Target: Type IV secretion protein Rhs, from *Sorangium cellulosum*: MCRTRPSIDIHGVYRYDVELALDDPASLRGREIWKSRATLVFVVNGEETAVHGMVAELSQAQQLGRSGVSLHFALVPRVWDMTRAPARGTFLNRTVPDIIAQKLQAAGFVEGDDFVLHLSREHQPRERLVQHDRSDFDFIQELCRSAGLSLSFAHGDGRDVLVISDISDTERAQGSRGP
Starting design, a nanobody: QVQLVESGGGSVQAGGSLRLSCAASGNTSSIQAMGWFRQAPGKEREGVAALIIRFDLPYYADSVKGRFTVSLDNAKNTVYLQMNSLKPEDTALYYCAASTSKRLTKPNDPSQYNYWGQGTQVTVSA

A model of the two together, with the target as the first chain:
């Protein structure tokens, strides 16, 4: 039995709270589930949709009145790991997209595979940008707001992909033209 | 290494529709993005629509949003441009372009595309 509840995390990323009832806990033997990659597949009106990410906030409980276990975790994007600790930095004469790419690459994300810059405008260098007492991801979100960049996720090739864009998406569920 | 062949151009009255096709051959697995550009006489080539193929991330010029749709048929390695509600201003030579760069950050910039088709004429009469 698998039960899921979608939400938006306090950091503004997707979050699926997942509960699994496992009749045989040995099915998890020897596997580290924490921070593992995972995929949820939804079937809506006969169409499959996949959400990829990583396992976070894992806990386990004995099922009441049964021999199995109840496994609880959140499925979140891999950038969630960049929300966990504050960091410091000063960036001089840099564009916002370049700072974002640098932060993601320093965290082990590969441009083109794990994140994409989808830009139609020229972005001007900022004289001085300071990260103080903010996580790397919160800083990226602040930079996106300041530069008119949207932050969203795409799913393909078995992975979640962070999309940073100044381009409106007129074919997606929004259906509107943005700034 | 990659060859692009456009088709589907022609003449149509204002308000009509056309569908352009761009068939890719050769090393098609290397293609990361495909775009449609157009050039009217006396004007510079401009980006019309593009698709980052791996993630189905489209781009549309403001002048065509809501009227044109870019799509991909993976089985045929073919990208389409569905053009609806055509206007005389859409009259131009339309080019298909492809990029093999994973870092295509400006889909409307022709310098970021390294393969080009021959072009197909679209003419919209009033």
């Amino acid at each position: 039995m698998c039960r899921t509840r979608p939400s938006i995390d306090i950091h503004g990323v997707y979050r699926y709270d997942v509960e699994l009832a496992l009749d045989d806990p040995a099915s998890l033997r020897g596997r580290e589930i924490w921070k593992s990659r995972a995929t949820l597949v939804f079937v809506v009106n006969g169409e499959e949709t996949a959400v990829h990410g990583m396992v976070a906030e894992l806990s386990q409980a004995q099922q009441l009145g049964r021999s199995g276990v109840s496994l609880h975790f959140a499925l979140v994007p891999r950038v969630w790991d960049m929300t966990r600790a504050p960091a410091r930095g000063t960036f001089l004469n840099r564009t916002v997209p370049d700072i974002i790419a640098q932060k993601l690459q320093a965290a082990g994300f590969v441009e083109g595979d794990d994140f994409v810059l989808h830009l139609s405008r020229e972005h001007q260098p900022r004289e001085r940008l300071v990260q103080h007492d903010r996580s790397d991801f919160d800083f990226i979100q602040e930079l996106c707001r300041s530069a008119g960049l949207s932050l969203s996720f795409a799913h393909g090739d078995g992975r979640d992909v962070l999309v940073i864009s100044d381009i409106s998406d007129t074919e997606r569920a929004q259906g509107s033209r943005g700034p | 290494q990659v060859q692009l062949v456009e088709s589907g151009g022609g003449s149509v009255q204002a308000g009509g529709s056309l569908r352009l096709s761009c068939a890719a051959s050769g090393n098609t697995s290397s293609i990361q993005a495909m775009g449609w550009f157009r050039q009217a006489p006396g004007k510079e080539r401009e980006g019309v629509a593009a698709l980052i193929i791996r993630f189905d991330l489209p781009y549309y010029a403001d002048s065509v949003k809501g009227r044109f749709t870019v799509s991909l048929d993976n089985a045929k390695n073919t990208v389409y441009l569905q053009m609806n509600s055509l206007k005389p201003e859409d009259t131009a030579l339309y080019y298909c372009a492809a990029s093999t760069s994973k870092r295509l950050t400006k889909p409307n910039d022709p310098s970021q595309y390294n393969y080009w088709g021959q072009g197909t004429q679209v003419t919209v009469s009033a």

Every structure and every outcome below was computed; no experiment has tested any of them. Residues are numbered sequentially along each chain.

## Mutant 1: F55H, L104E, N108R

If the starting design, the first reference, underwent these three substitutions together, its complex with the target was predicted to form less readily. In CDR2, F55 had packed on V116 and V161 of the target. In CDR3, L104 and N108 had only grazed the target's L117 and S120. The model placed none of the replacements reliably, so their new contacts are unknown. Putting charge at 104, beside a hydrophobic target residue, may have hurt, but the trio cannot be separated. The starting design stayed the reference.

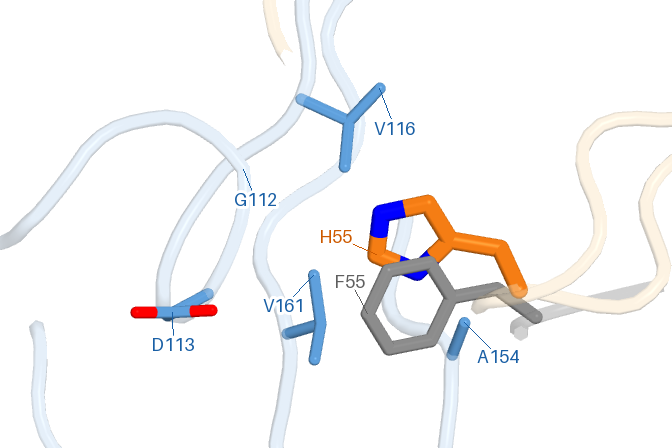
F55H, with the mutant laid onto the earlier design's pose: old side chain gray, new one orange, and target residues G112, D113, V116, A154 and V161 blue. Dashes in these pictures mark polar contacts in a single prediction; the text counts only contacts that most of the models share.

## Mutant 2: R54M, D56N, P58N

Applied to the best design so far, this CDR2 triple was predicted to disfavor binding. R54 had formed salt bridges with the target's D113 and D157 and a side-chain H-bond to the backbone of G112. D56 had no steady contact, and P58 only brushed H118, I167 and E171. The mutant's pose was too uncertain to read. Methionine carries no charge to answer the two aspartates, a likely part of the loss, though the other two substitutions may have contributed. None was kept.

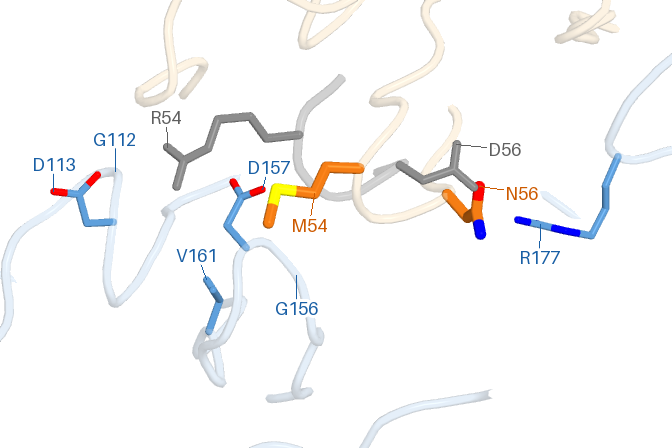
R54M and D56N, with target residues G112, D113, G156, D157, V161 and R177.

## Mutant 3: K106I

Should K106I be made, recognition of the target was predicted to deteriorate. This CDR3 lysine had formed a salt bridge with E122 of the target. I106 had no dependable placement, but isoleucine is uncharged and cannot replace that salt bridge, which probably explains the loss. Here the substitution stood alone, so the result belongs to position 106. K106 remained.

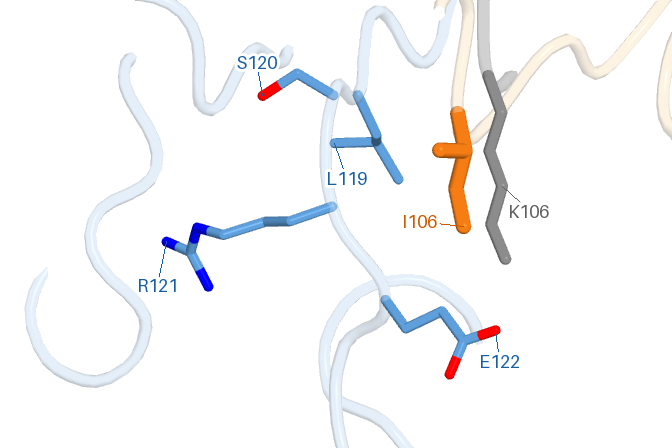
K106I, with target residues L119, S120, R121 and E122.

## Mutant 4: F55H

Per the model, F55H on its own probably impairs recognition of the target. F55 had packed on V116 and V161, two valines on the target's strands. The pose of H55 could not be trusted. Histidine keeps an aromatic ring but is more polar than phenylalanine, so it is probably a poorer partner for valines. This mutant showed that F55H is unfavorable without help from the other changes in the first mutant. F55 was retained.

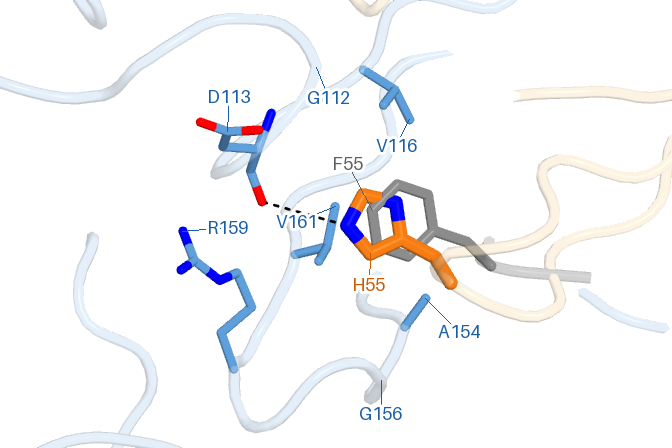
F55H alone, with target residues G112, D113, V116, A154, G156, R159 and V161.

## Mutant 5: R54L, L57S, N108L

If the best design so far underwent this triple, its complex with the target was predicted to form less readily. R54 had held D113 and D157 through salt bridges, L57 had packed on the target's V163, and N108 had lain loosely against S120. No trustworthy contacts emerged for the new residues. Leucine at 54 lacks the charge and serine at 57 is small and polar; either could have cost binding, and the mutant does not say which did. The reference was unchanged.

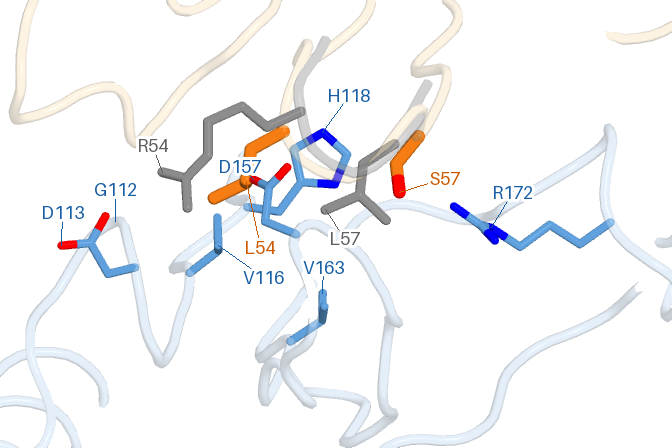
R54L and L57S, with the mutant laid onto the earlier design's pose; target residues G112, D113, V116, H118, D157, V163 and R172 are drawn.

## Mutant 6: I52L, L57N, Y59F

Applied to the best design so far, these three CDR2 substitutions were predicted to disfavor binding. Before the change, I52 packed on H118, L57 on V163 and Y59 on I167, all on the target. Afterwards the model gave no clear placement. I52L and Y59F are mild changes, whereas L57N puts a polar group where a hydrophobic one met a valine. That makes L57N the natural suspect, but not a proven one. All three were dropped.

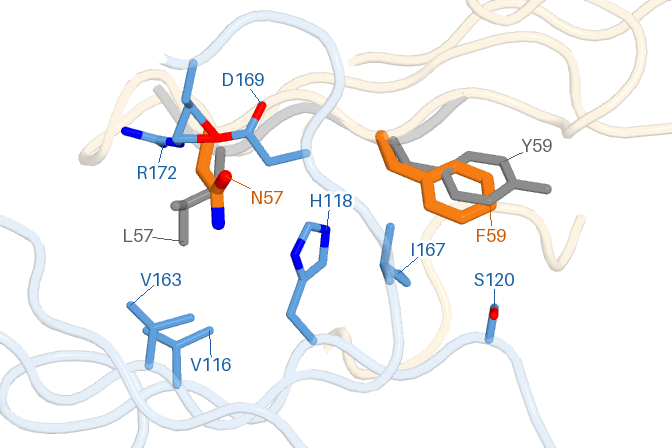
L57N and Y59F, with the mutant laid onto the earlier design's pose; target residues V116, H118, S120, V163, I167, D169 and R172 are drawn.

## Mutant 7: R54Y, R103N, K106Y

Should this triple be made, recognition of the target was predicted to continue about as before, but at a different place. The original residues had paired with acids: R54 with D113 and D157, R103 with E111, K106 with E122. In the new pose, Y54 packed on the target's P25 and V69, N103 on S59, and Y106 on E57 and R84, with an H-bond to E57. Removing three positive charges probably weakened the hold on the acidic site. With no predicted gain, the reference stayed.

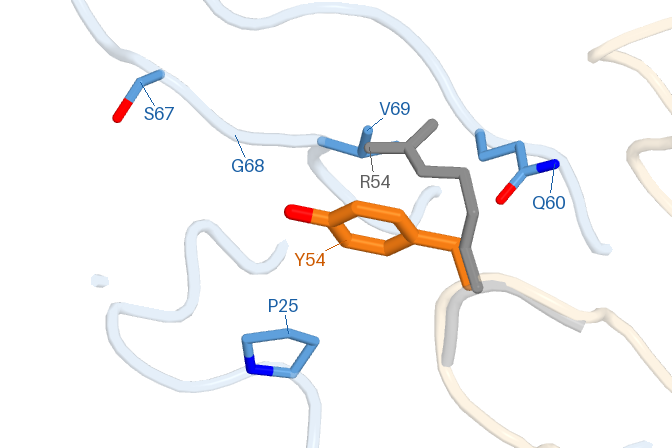
R54Y, with the old binder laid onto the new pose; target residues P25, Q60, S67, G68 and V69 are drawn.

## Mutant 8: L104V

Per the model, L104V probably enhances recognition of the target. Both the old leucine and the new valine, in CDR3, touched L117 only lightly. The pose shifted, however, and elsewhere in the binder L57 came to pack on H118 while P58 gained a backbone H-bond to H118. Valine is smaller but still hydrophobic, which may have allowed the shift. L104V was carried forward.

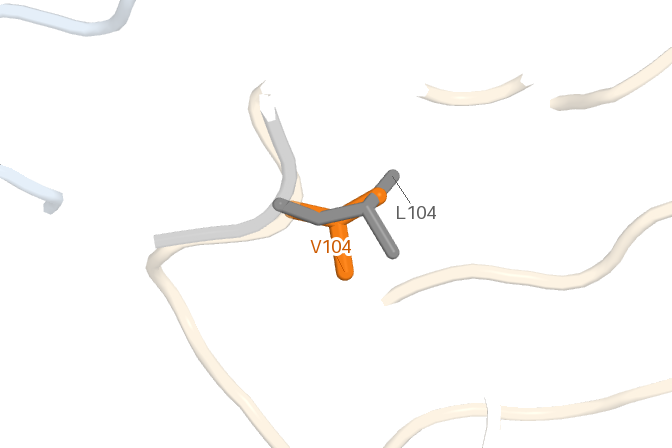
L104V, with no target residue close enough to be drawn.

## Mutant 9: R54K, K102W, N108G

If the best design so far, now with V104, underwent this triple, its complex with the target was predicted to form far less readily. K102 had formed a salt bridge with D113, alongside those of R54. N108 packed on S120, and its side chain H-bonded to that residue's backbone. The new contacts could not be resolved. R54K preserves the charge, but K102W removes one and N108G removes a side chain, so these two losses may weigh more. The substitutions were not tested apart, and none was kept.

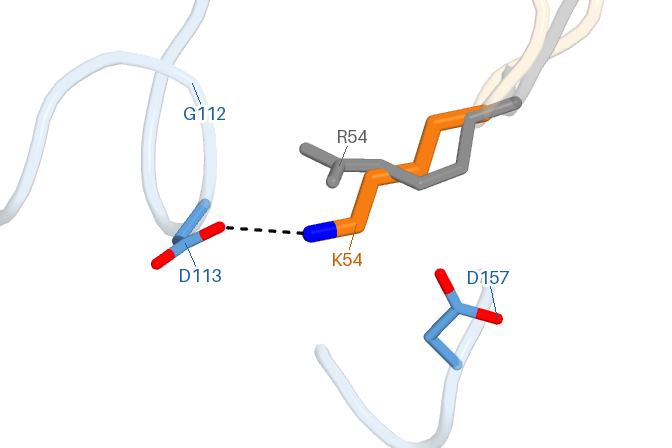
R54K, with target residues G112, D113 and D157.

## Mutant 10: D56G

Applied to the best design so far, D56G was predicted to disfavor binding strongly. Yet D56, in CDR2, had only skimmed the target's R172, S176 and R177, and G56 had no reliable pose. Such faint contacts do not account for so large a loss. D56 was kept for the time being.

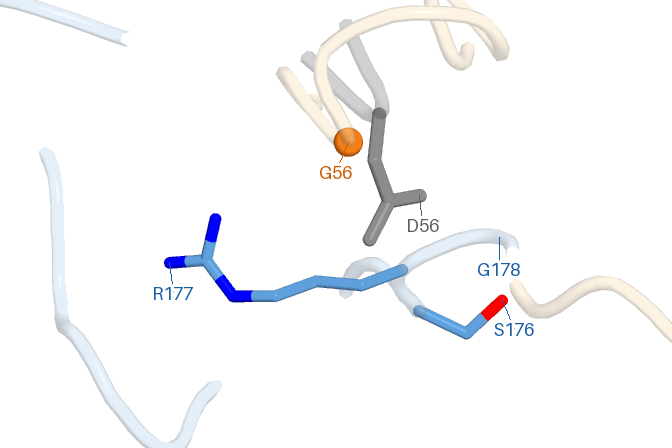
D56G, with target residues S176, R177 and G178.

## Mutant 11: P58T

Should P58T be made, recognition of the target was predicted to improve. P58 had packed on E171 and R172, and its backbone H-bonded to H118. T58 kept the backbone H-bond but lost the packing, while the whole pose shifted. On contacts alone this looks like a loss, so the predicted gain remains unexplained. P58T joined L104V in the best design so far.

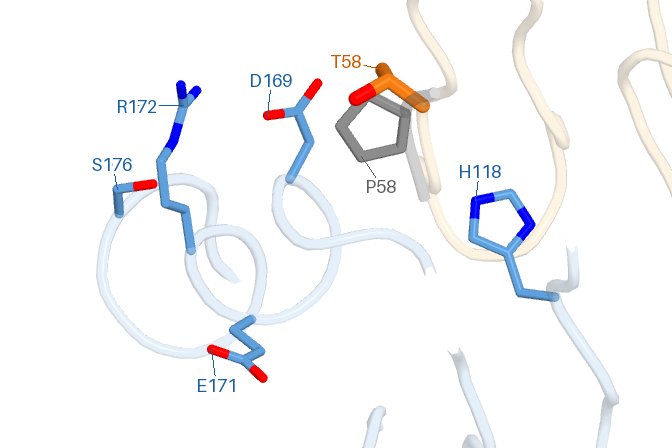
P58T, with target residues H118, D169, E171, R172 and S176.

## Mutant 12: I52R

Per the model, I52R probably leaves recognition of the target intact. I52 had been barely in contact with H118. R52 packed on V116 and H118, and its side chain H-bonded to the backbone of L117. T58 also gained a side-chain H-bond to the backbone of E171 and packing on R172 and A173. Why these additions brought no overall gain is not clear from the contacts. I52 stayed.

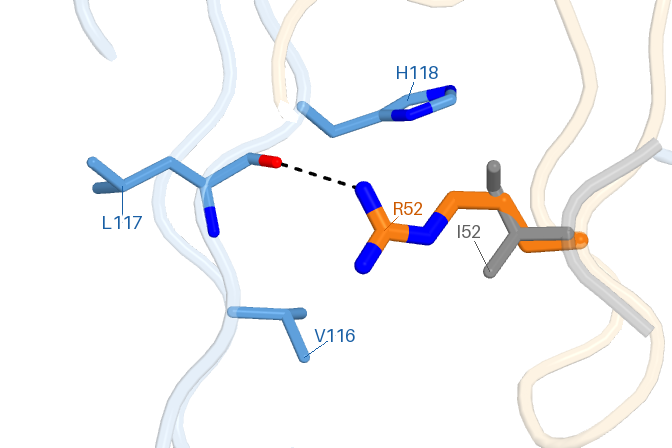
I52R, with target residues V116, L117 and H118.

## Mutant 13: R54Q, F55I, N108S

If the best design so far underwent this triple, its complex with the target was predicted to form far less readily. R54 had bridged D113 and D157, F55 had packed on V116, A154 and V161, and N108 on S120. The model could not settle the replacements. Glutamine is polar but uncharged, so it cannot restore the salt bridges; this probably contributed, alongside the unseparated effects of F55I and N108S. Nothing was carried forward.

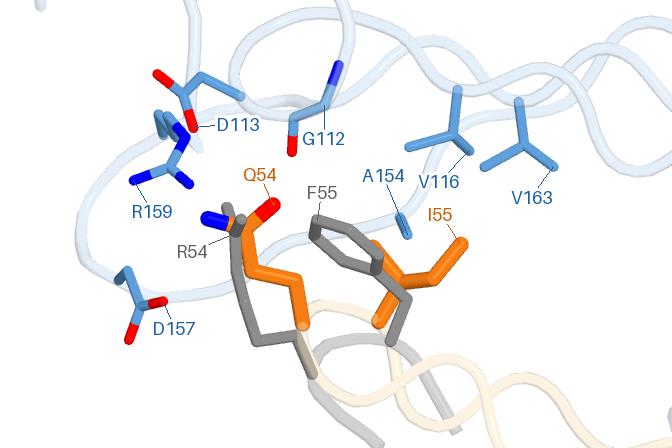
F55I and R54Q, with target residues G112, D113, V116, A154, D157, R159 and V163.

## Mutant 14: P107M

Applied to the best design so far, P107M was predicted to be binding-neutral. P107, in CDR3, had packed on H118 and I167. M107 kept H118, lost I167 and gained a backbone-backbone H-bond with L119. As the pose shifted, T105 gave up its own such bond with L119, I52 packed on V116 and H118, and R54 came near the like-charged R159. The gains and losses may simply have cancelled. P107 was retained.

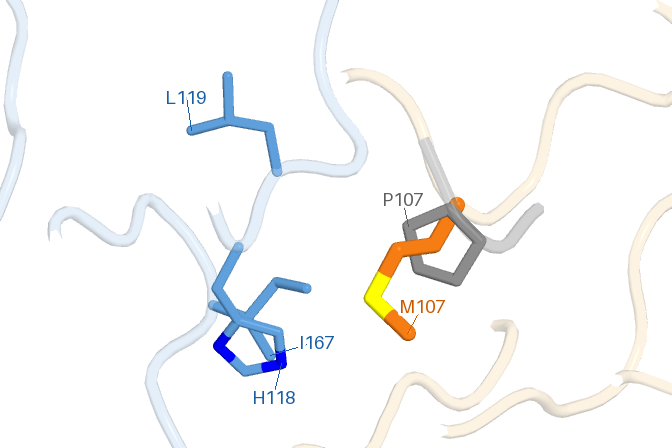
P107M, with target residues H118, L119 and I167.

## Mutant 15: I52R, D56G, P107M

Should these three be made together, recognition of the target was predicted to improve. The side chain of R52 H-bonded to H118 and to the backbone of L117, and also packed on H118. G56 formed a backbone-backbone H-bond with A173, where D56 had made no steady contact. M107 packed on H118 and bonded backbone to backbone with L119. K106 added packing on S120 and R121, though R54 again sat near R159. The added H-bonds probably helped, but credit belongs to the combination. All three were carried forward.

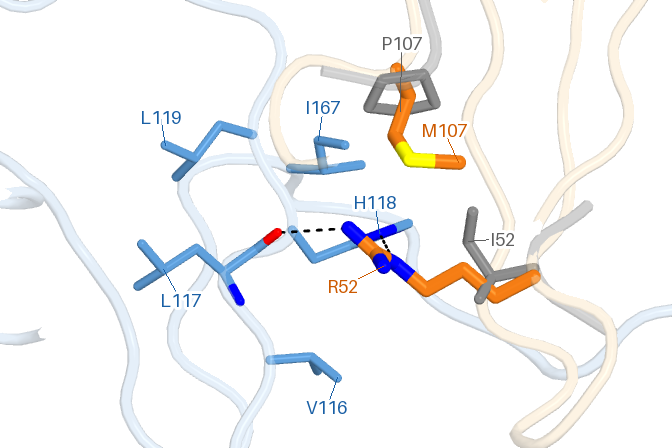
P107M and I52R, with target residues V116, L117, H118, L119 and I167.

## Mutant 16: R54K, F55G, K102V

Per the model, this triple probably impairs recognition of the target severely. R54 had bridged D113 and D157 despite the nearby R159, K102 had bridged D113, and F55 had packed on V116 and V161, with a backbone H-bond to R172. No firm pose followed. F55G removes the whole ring and K102V a charge, either of which could be costly; R54K at least keeps its charge. The best design so far was unaltered.

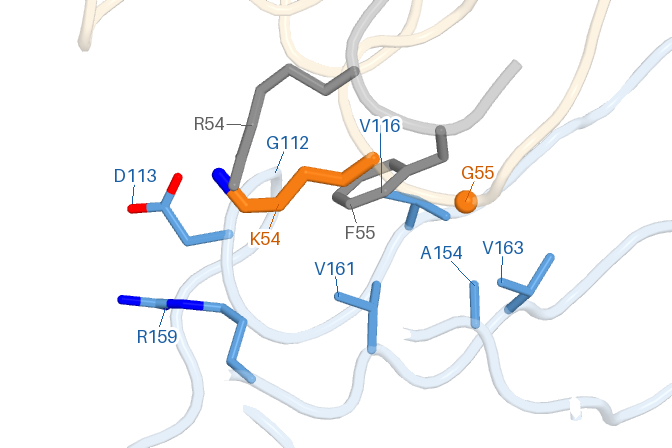
R54K and F55G, with target residues G112, D113, V116, A154, R159, V161 and V163.

## Mutant 17: Y59F

If the best design so far underwent Y59F, its complex with the target was predicted to form about as readily. Y59 packed on S120 and I167, and F59 did the same. The two side chains differ only by a hydroxyl, which evidently contributed little in the model. With no gain predicted, Y59 stayed.

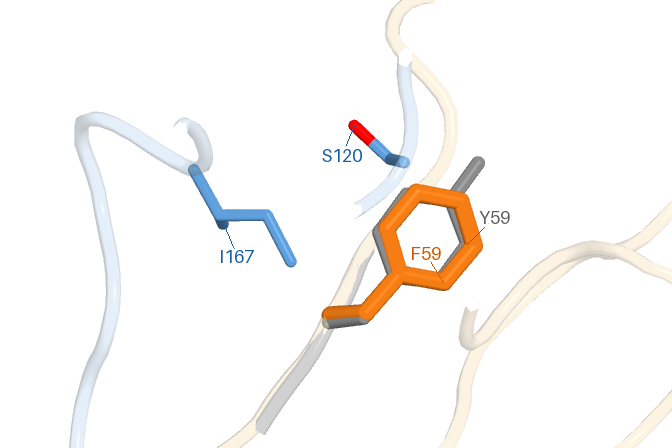
Y59F, with target residues S120 and I167.

## The final design

The best design overall was mutant 15, carrying I52R, D56G, P58T, L104V and P107M. It was predicted to bind far better than the starting design, with a confident interface.

Final design: QVQLVESGGGSVQAGGSLRLSCAASGNTSSIQAMGWFRQAPGKEREGVAALRIRFGLTYYADSVKGRFTVSLDNAKNTVYLQMNSLKPEDTALYYCAASTSKRVTKMNDPSQYNYWGQGTQVTVSA

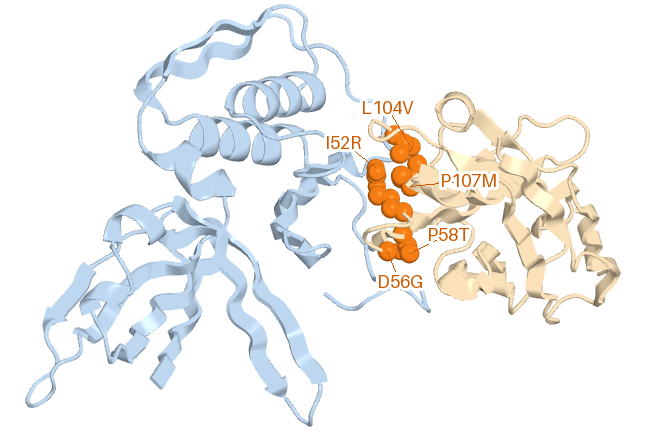
The whole final complex, target pale blue and binder pale orange, with the side chains that differ from the start as orange spheres.

## What this target wants from a binder

The predictions favor positive charge facing the target's acids: R54 toward D113 and D157, K102 toward D113, R103 toward E111 and K106 toward E122. Only K106 was tested alone, when K106I lost. Lysine at 54 appeared only in losing combinations, so whether it can replace arginine is open.

They also favor a hydrophobic aromatic at 55, against V116 and V161. Histidine lost there by itself; isoleucine and glycine lost only in company. L57 is best left hydrophobic, since serine and asparagine both appeared in losing mutants, though never alone. At 59, tyrosine and phenylalanine looked interchangeable in the final design. N108 is worth keeping, because every mutant that replaced it lost, though always alongside other changes.

Around H118 and L119, R52 and M107 were each neutral alone but part of a gain together with G56. Glycine at 56 was strongly unfavorable in an earlier background, so it should be judged in context. Small changes at the edge, L104V and P58T, were each favorable alone.

What to avoid, on these predictions, is giving up the positive charges or making position 55 more polar.